# Fitting a minibinder to a ParB/Spo0J domain

A proline sits in a helix on the target's surface, its ring one of several nonpolar side chains in a patch bordered by charged residues. The target is the ParB/Spo0J HTH domain-containing protein from Desulfamplus magnetovallimortis, possibly just one domain of it, and the binder is an 89-residue miniprotein. Every structure and outcome here is a model's prediction, plausible but untested by experiment.

Target sequence: MSFNKLCEREDLLVHPNTLSAAVKVSCQEKIFKDNNFDSTPLSYTHKKVLVRLEKPQIKINMAKKCIEKEWTTRELEDAIQKKLKSLKKPQEKSLIRTTQKYIKRIETVIEIVDNSDFSFKSEELERMSGTRRRELIKYANNLKNKINEIDLEDVSSNCESLIEELEKIEKEYKKNPPKRGRPSEKNAEMTDKN

Starting binder: SEEERLERERKRLLKELDELQKAIDKADWSAFSPEMAKEIKKAMSNMVRVLKTELNEHGDEPVIKKAKKYTKFLKKLLEDIKEEAREAR

Modelled complex:
């Protein structure tokens, strides 16, 4: 979708995500201008990805690297993802949100396993070309390795520990109710004030 | 009655959309270049117009639910635009 033409059909609704992205990229252009950074070498798709970096100096440094190294949009996305990971630590993680995310993803995997037909017959494998058999070996190994990287027992053990601690706290609350007035957990983040 | 509730909601949304269009027209767009402000205003105004047309043609529950969703989105987007203008100071 071109940045310069948001609404070609007046009888159609522009998708909310497209319009939101245009607003964010436009605000970003003002940040670049206010900091004397020339953003013209960047395509609109590069600018769209840069929006994810909130801090002006981090955004500008990443944009400069992208231009200098002539990154594709994909390469820029990868660099931004890595930067966002490093910025989250330590971060405001909601245990509830994390638990819900695990449940949703695991339900998806269960669905795939229940519905997939991962069976085979030797005759079918013999009919494949040698090249395709070697390719399948590669993908099967990758899948096996990814499954082995998942430590579901560690996640389950962490859930048990979390439940135990919460139940202990609930017991103590019944005996000695806590004083109200604890500040919101979200108000501690200095970088999100902006 | 249910039909009366839906008619009240339809009329309320039409009024909200009129006020939203006025707010779009009066907003401070100084955070944006004139060219981008024009394009974003056009897109938002087209959304308002399409939603109003649908509400006038089909005031049933699916259309009302869609209009509520998009009106809420547009209001939030306009607030984001206003916030950017304040921060530009």
């Amino acid at each position: 979708m071109s940045f310069n033409k948001l609404c070609e059909r007046e009888d159609l609704l522009v998708h909310p995500n497209t319009l939101s992205a245009a607003v964010k990229v436009s605000c970003q252009e003002k940040i670049f201008k206010d900091n004397n950074f020339d953003s013209t070498p960047l395509s609109y798709t590069h600018k769209k990805v840069l929006v994810r970096l909130e801090k002006p100096q981090i955004k500008i440094n990443m944009a400069k690297k992208c231009i200098e190294k002539e990154w594709t949009t994909r390469e820029l996305e990868d660099a931004i993802q890595k930067k966002l990971k490093s910025l989250k630590k330590p971060q405001e993680k909601s245990l509830i949100r994390t638990t819900q995310k695990y449940i949703k993803r695991i339900e998806t995997v269960i669905e795939i396993v229940d519905n997939s037909d991962f069976s085979f017959k030797s005759e079918e494998l013999e009919r494949m070309s040698g090249t395709r058999r070697r390719e399948l070996i590669k993908y099967a190994n990758n899948l096996k390795n990814k499954i082995n990287e998942i430590d579901l027992e560690d996640v389950s053990s962490n859930c048990e520990s979390l439940i135990e601690e919460l139940e202990k706290i609930e017991k103590e609350y019944k005996k000695n109710p806590p004083k109200r007035g604890r500040p919101s957990e979200k108000n501690a983040e200095m970088t999100d004030k902006n | 009655s249910e039909e009366e509730r839906l008619e009240r909601e339809r009329k309320r949304l039409l009024k909200e959309l009129d006020e939203l269009q006025k707010a779009i027209d009066k907003a401070d767009w100084s955070a944006f270049s004139p060219e981008m402000a024009k394009e974003i205003k056009k897109a938002m105004s087209n959304m308002v117009r399409v939603l109003k047309t649908e509400l006038n043609e089909h005031g049933d529950e699916p259309v009302i639910k869609k209009a509520k969703k998009y009106t809420k989105f547009l209001k939030k987007l306009l607030e984001d635009i206003k916030e950017e203008a304040r921060e530009a100071r």

The binder meets the target with its second and third helices and the loop leading into helix 2. Each round makes replacements in the reference, meaning the best design so far.

## 1. M44Y+F73T

Binder M44, in helix 2, only grazes target L19, while F73, in helix 3, rests on target P16 and L19. How would affinity compare with M44Y+F73T?

It is predicted to be far lower, and the starting design remains the reference. The model finds no convincing placement for the variant. Losing a broad aromatic ring could be responsible, as could crowding by the tyrosine, and this round cannot separate the two.

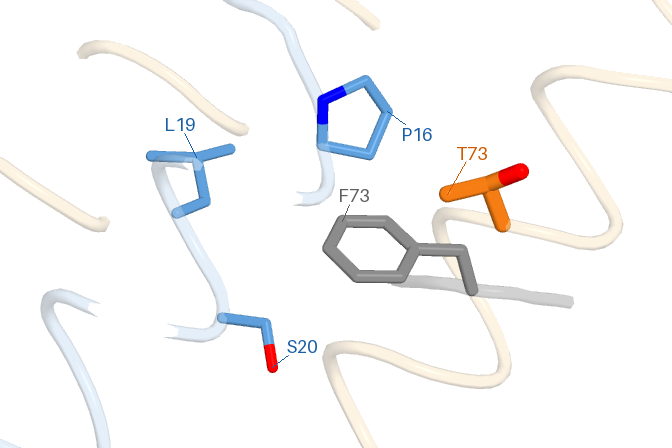
F73T beside target P16, L19 and S20, with the old side chain in gray, the new one in orange and target residues in blue. Only one of the repeated predictions is pictured each time, with dashes for its possible hydrogen bonds; the text follows the consensus of the predictions, so the two can differ.

## 2. M36H

Binder M36, in helix 2, lies against target F3 and S26. What does M36H do to binding?

Positive, the model says, and M36H joins the reference. Histidine keeps both partners, reaches target E29 and forms a hydrogen bond with S26, though binder N46 loses target C7 and M47 loses target V14. A flat ring with polar nitrogens probably suits a spot that is aromatic on one side and polar on the other.

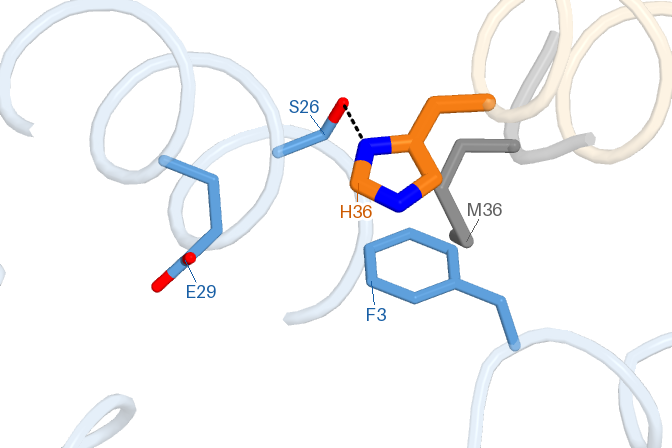
M36H with target F3, S26 and E29.

## 3. A31L

In the binder's loop, A31 just brushes target C27 and K30. Is A31L likely to make the binder stickier?

No, predicted binding is about the same, so alanine stays. Leucine settles against K30 and binder K66 picks up target L13, while H36 slips away from target E29. Touching a flexible lysine at the rim may simply be worth little.

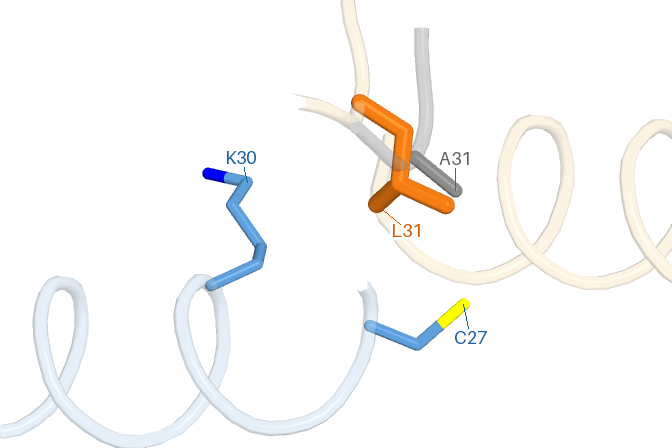
A31L with target C27 and K30.

## 4. R49K

Binder R49, in helix 2, donates a hydrogen bond to the backbone of target E10. Does R49K enhance binding?

No, the computed binding is essentially unaltered, and the reference keeps arginine. The shorter lysine loses the hydrogen bond and hardly reaches E10. That bond appears dispensable, perhaps because water can satisfy the same backbone group.

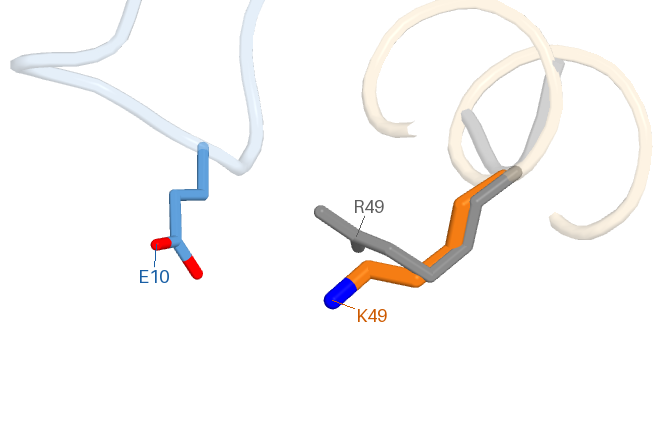
R49K with target E10.

## 5. A43T

Binder A43, in helix 2, now makes only glancing contact with target L6, C7 and L19. Would binding suffer with A43T?

No, it is expected to improve, and A43T is carried forward. Threonine nestles against target L6, V14 and L19, suggesting that its branched side chain fills space that alanine leaves empty.

Nearby, binder N46 and M47 recover target C7 and V14, and binder K66 meets target L13. The gain comes even though binder K42 leaves C7 and H36 loses its hydrogen bond to target S26.

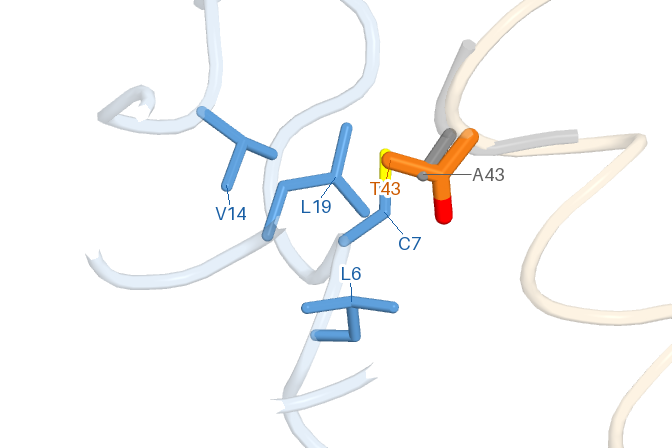
A43T with target L6, C7, V14 and L19.

## 6. E84Q

Binder E84, in helix 3, leans on target C27. Is binding weaker or stronger with E84Q?

Neither, by prediction, so the reference stands. Glutamine touches C27 just as glutamate does, while binder N46 drops a hydrogen bond to the backbone of target E10. The two side chains have nearly the same shape, so the negative charge seems to matter little here.

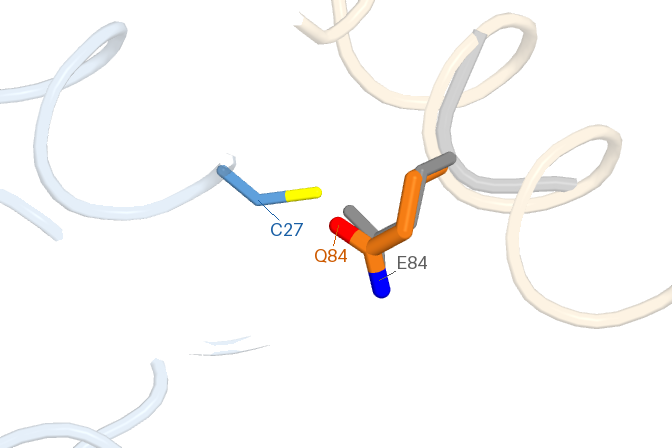
E84Q with target C27.

## 7. F32L+E35G

Binder F32, in the loop, covers target V23, S26 and C27, while E35, in helix 2, has no lasting contact with the target. Where would F32L+E35G leave affinity?

The modelled affinity is comparable, and neither replacement is kept. Leucine holds S26 and C27 but misses V23, and glycine finds no partner. Binder I40 gains target A22, and N46 loses its bond to the target E10 backbone. At least in this pairing, a smaller hydrophobic side chain seems adequate at position 32.

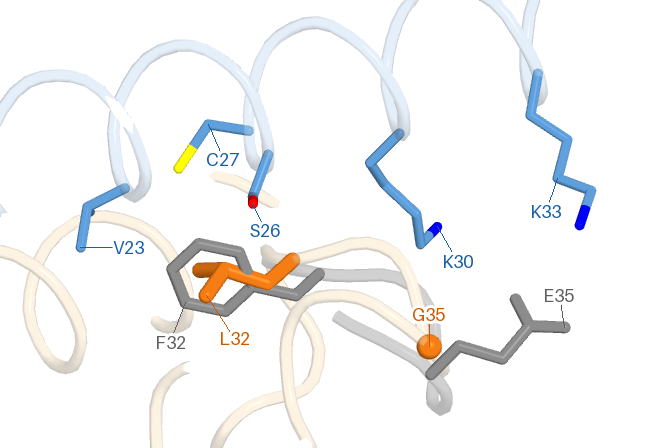
F32L+E35G with target V23, S26, C27, K30 and K33.

## 8. E35Q

Binder E35, near the start of helix 2, has no steady partner on the target. What is the effect of E35Q?

Neutral, in the model, and glutamate stays. Glutamine also fails to engage the target, although binder K42 regains target C7. As with the glycine variant, the simplest reading is that position 35 lies outside the working interface.

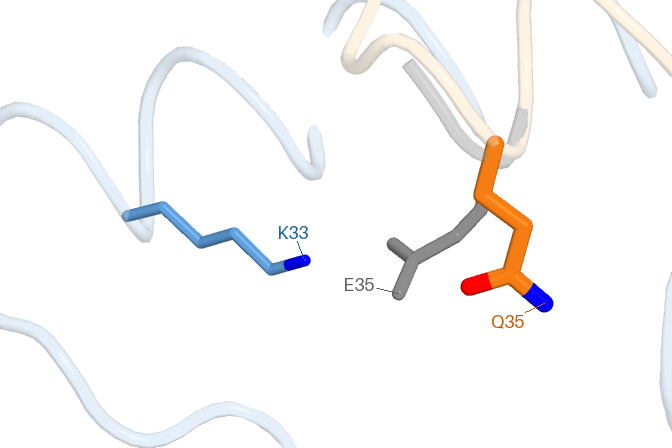
E35Q with target K33.

## 9. F73V

The ring of binder F73 reaches from helix 3 to target P16 and L19. Is F73V likely to be stickier?

No, it is predicted to be much less sticky, and F73 is retained. Valine touches P16 but falls short of L19. Binder E39 also loses target F3, and N46 loses its bond to the target E10 backbone.

Being nonpolar is evidently not enough: the position seems to need a side chain broad enough to span both proline and leucine. That fits round 1, where threonine is similarly small, though it does not clear M44Y.

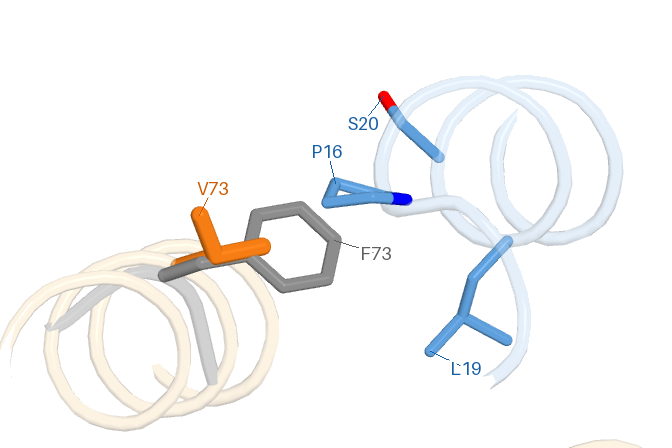
F73V with target P16, L19 and S20.

## 10. I40M

Binder I40, in helix 2, presses against target F3 and V23. Is binding enhanced by I40M?

No, predicted binding is greatly diminished, so isoleucine stays. The variant has no reliable docked structure from which to read new contacts. One possibility is that this spot needs a compact, branched side chain, and the longer, more flexible methionine fits it poorly despite being hydrophobic too.

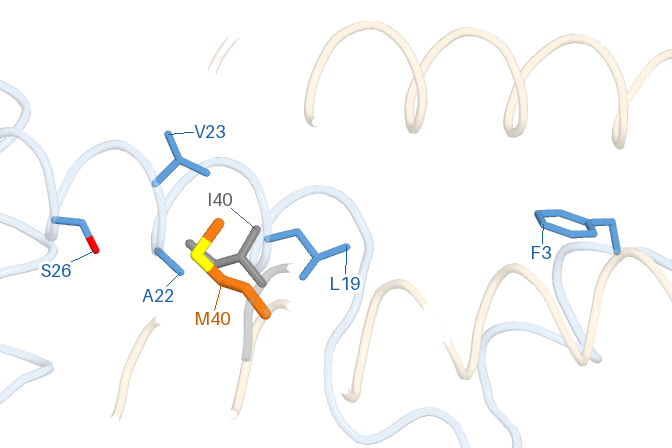
I40M with target F3, L19, A22, V23 and S26.

## 11. H36Q

Binder H36, in helix 2, touches target F3, S26 and E29. Would binding suffer with H36Q?

Yes, it is expected to, and histidine remains. Glutamine keeps only S26. Binder E39 gains a hydrogen bond to the backbone of target L6, while N46 loses target C7. Methionine reaches F3 and glutamine offers polarity, but histidine may outdo both because it combines a packing surface with polar atoms.

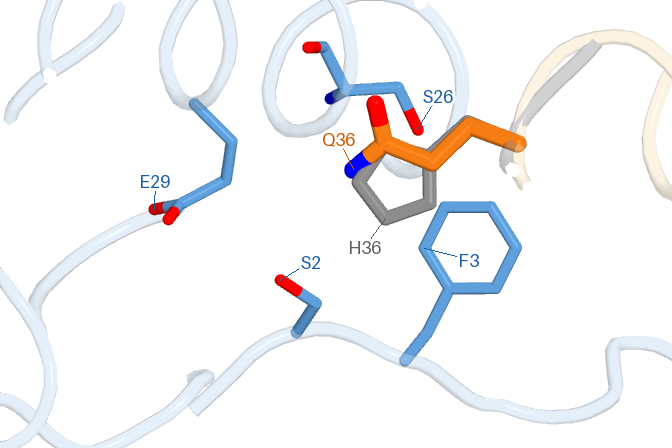
H36Q with target S2, F3, S26 and E29.

## 12. Y70I+L77R

In binder helix 3, Y70 lies over target L13 and P16, and L77 over target L19 and V23. Weaker or stronger with Y70I+L77R?

Far weaker, according to the prediction, and both replacements are discarded. The model cannot settle on a bound arrangement. Arginine would bring a charge onto nonpolar surface, and isoleucine would cover less than the tyrosine ring. Either or both could account for the loss.

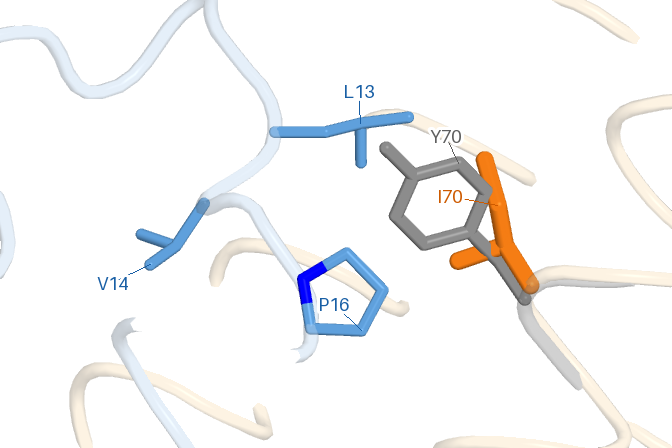
Y70I with target L13, V14 and P16, the variant laid onto the earlier design's pose.

## 13. F32E+T43S

Binder F32 sits on target V23, S26 and C27, and binder T43 on target L6, V14 and L19. How would affinity compare with F32E+T43S?

The computed affinity is much lower, leaving the reference as it is. No trustworthy complex emerges. Glutamate puts a charge where phenylalanine and leucine both offer hydrophobic contact, and serine lacks threonine's methyl group. Both are plausible costs, but neither is tested alone.

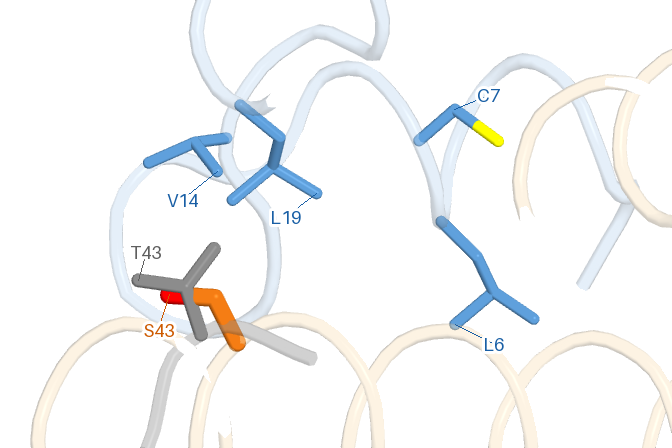
T43S with target L6, C7, V14 and L19.

## 14. V50I

Binder V50, in helix 2, contacts D11 and L13 in a target loop. How does V50I affect binding?

Neutral is the prediction, so valine stays. Isoleucine preserves both contacts and adds target L12. The loop seems to have room for the extra carbon, but the contacts do not explain why it brings no gain.

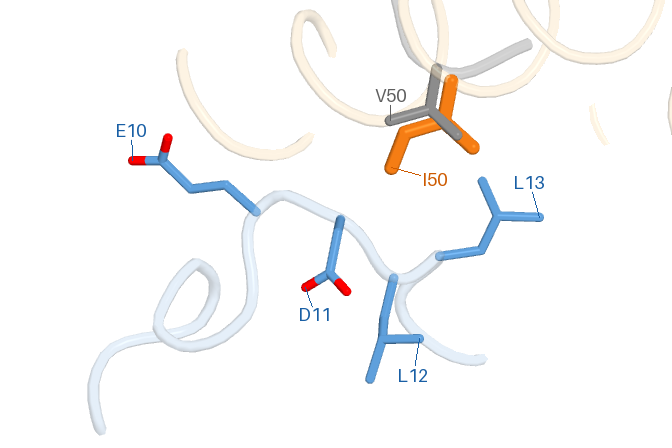
V50I with target E10, D11, L12 and L13.

## 15. T43I

Binder T43, in helix 2, is tucked against target L6, V14 and L19. Is T43I likely to make the binder stickier?

No, binding is likely unchanged in the model, and threonine is kept. Isoleucine retains those partners and adds target C7, while binder N46 loses both C7 and its bond to the target E10 backbone. Threonine and isoleucine both branch close to the backbone, so that shape, more than the hydroxyl, probably explains the advantage over alanine.

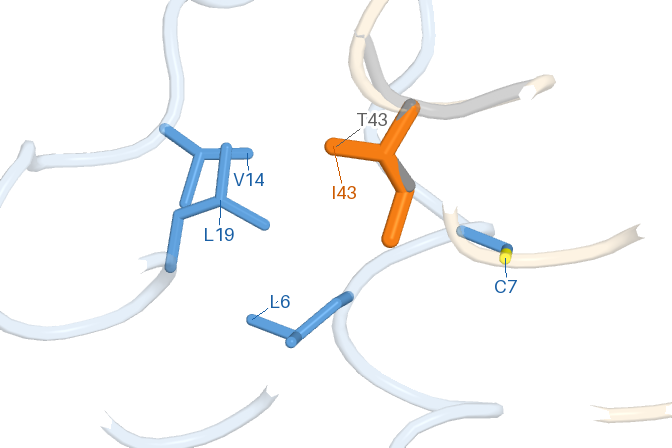
T43I with target L6, C7, V14 and L19, the old binder laid onto the new pose.

## 16. S33L+E84M

Binder S33, in the loop, skims target K30, and E84, in helix 3, rests on target C27. Does S33L+E84M enhance binding?

Yes, binding is predicted to be enhanced, and the pair enters the reference. Leucine lies along target K30 and K33, while methionine spreads across target V23, K24 and C27. Binder K42 gains C7 on the target, whereas I40 loses target F3 and N46 gives up C7 and its bond to the target E10 backbone.

Both new side chains probably extend the hydrophobic contact, partly along the carbon stems of the lysines. Since they arrive together, neither can take the credit alone.

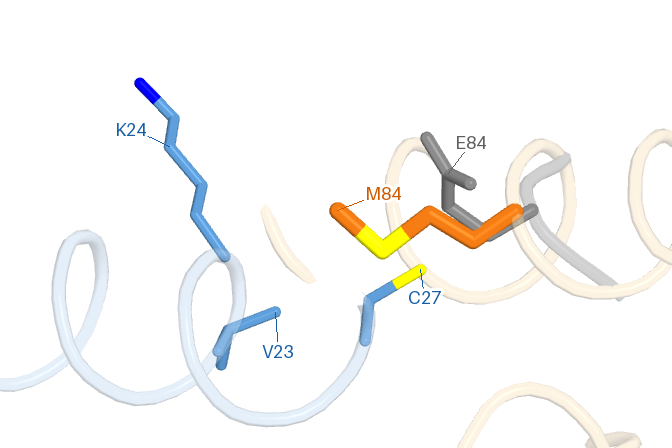
E84M with target V23, K24 and C27.

## What this target wants

The best design carries S33L+M36H+A43T+E84M. It is predicted to bind far better than the starting design, with a confidently modelled interface.

Final binder: SEEERLERERKRLLKELDELQKAIDKADWSAFLPEHAKEIKKTMSNMVRVLKTELNEHGDEPVIKKAKKYTKFLKKLLEDIKEMAREAR

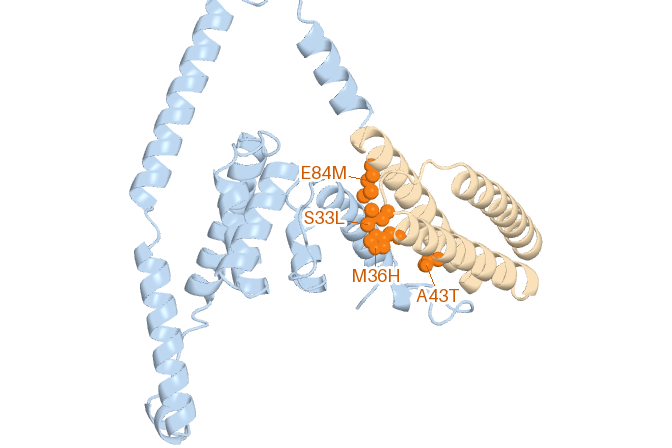
The whole final complex, with the target in pale blue, the binder in pale orange and side chains that differ from the start as orange spheres.

The predictions favor close, mostly nonpolar coverage of the target strip formed by L13, V14, P16, L19 and V23. On the binder, the clearest preferences are for the broad ring of F73 over P16 and L19, and for isoleucine at position 40 against V23. Binder Y70 and L77 cover the same strip and look worth keeping, although they are only tested together.

Binder position 43 favors a branched side chain, either threonine or isoleucine. Position 36 favors histidine, between target F3, S26 and E29. A hydrophobic residue appears to suit position 32, and L33 and M84 help as a pair at the lysine-rich edge. Binder positions 31, 35, 49 and 50 tolerate the replacements tried without a predicted gain.

The predictions argue against shrinking F73, putting methionine at position 40 or giving up the ring at position 36. Less certainly, they also warn against charges at positions 32 and 77. Even a swap between hydrophobic residues can be costly in the model, so shape deserves as much attention as polarity.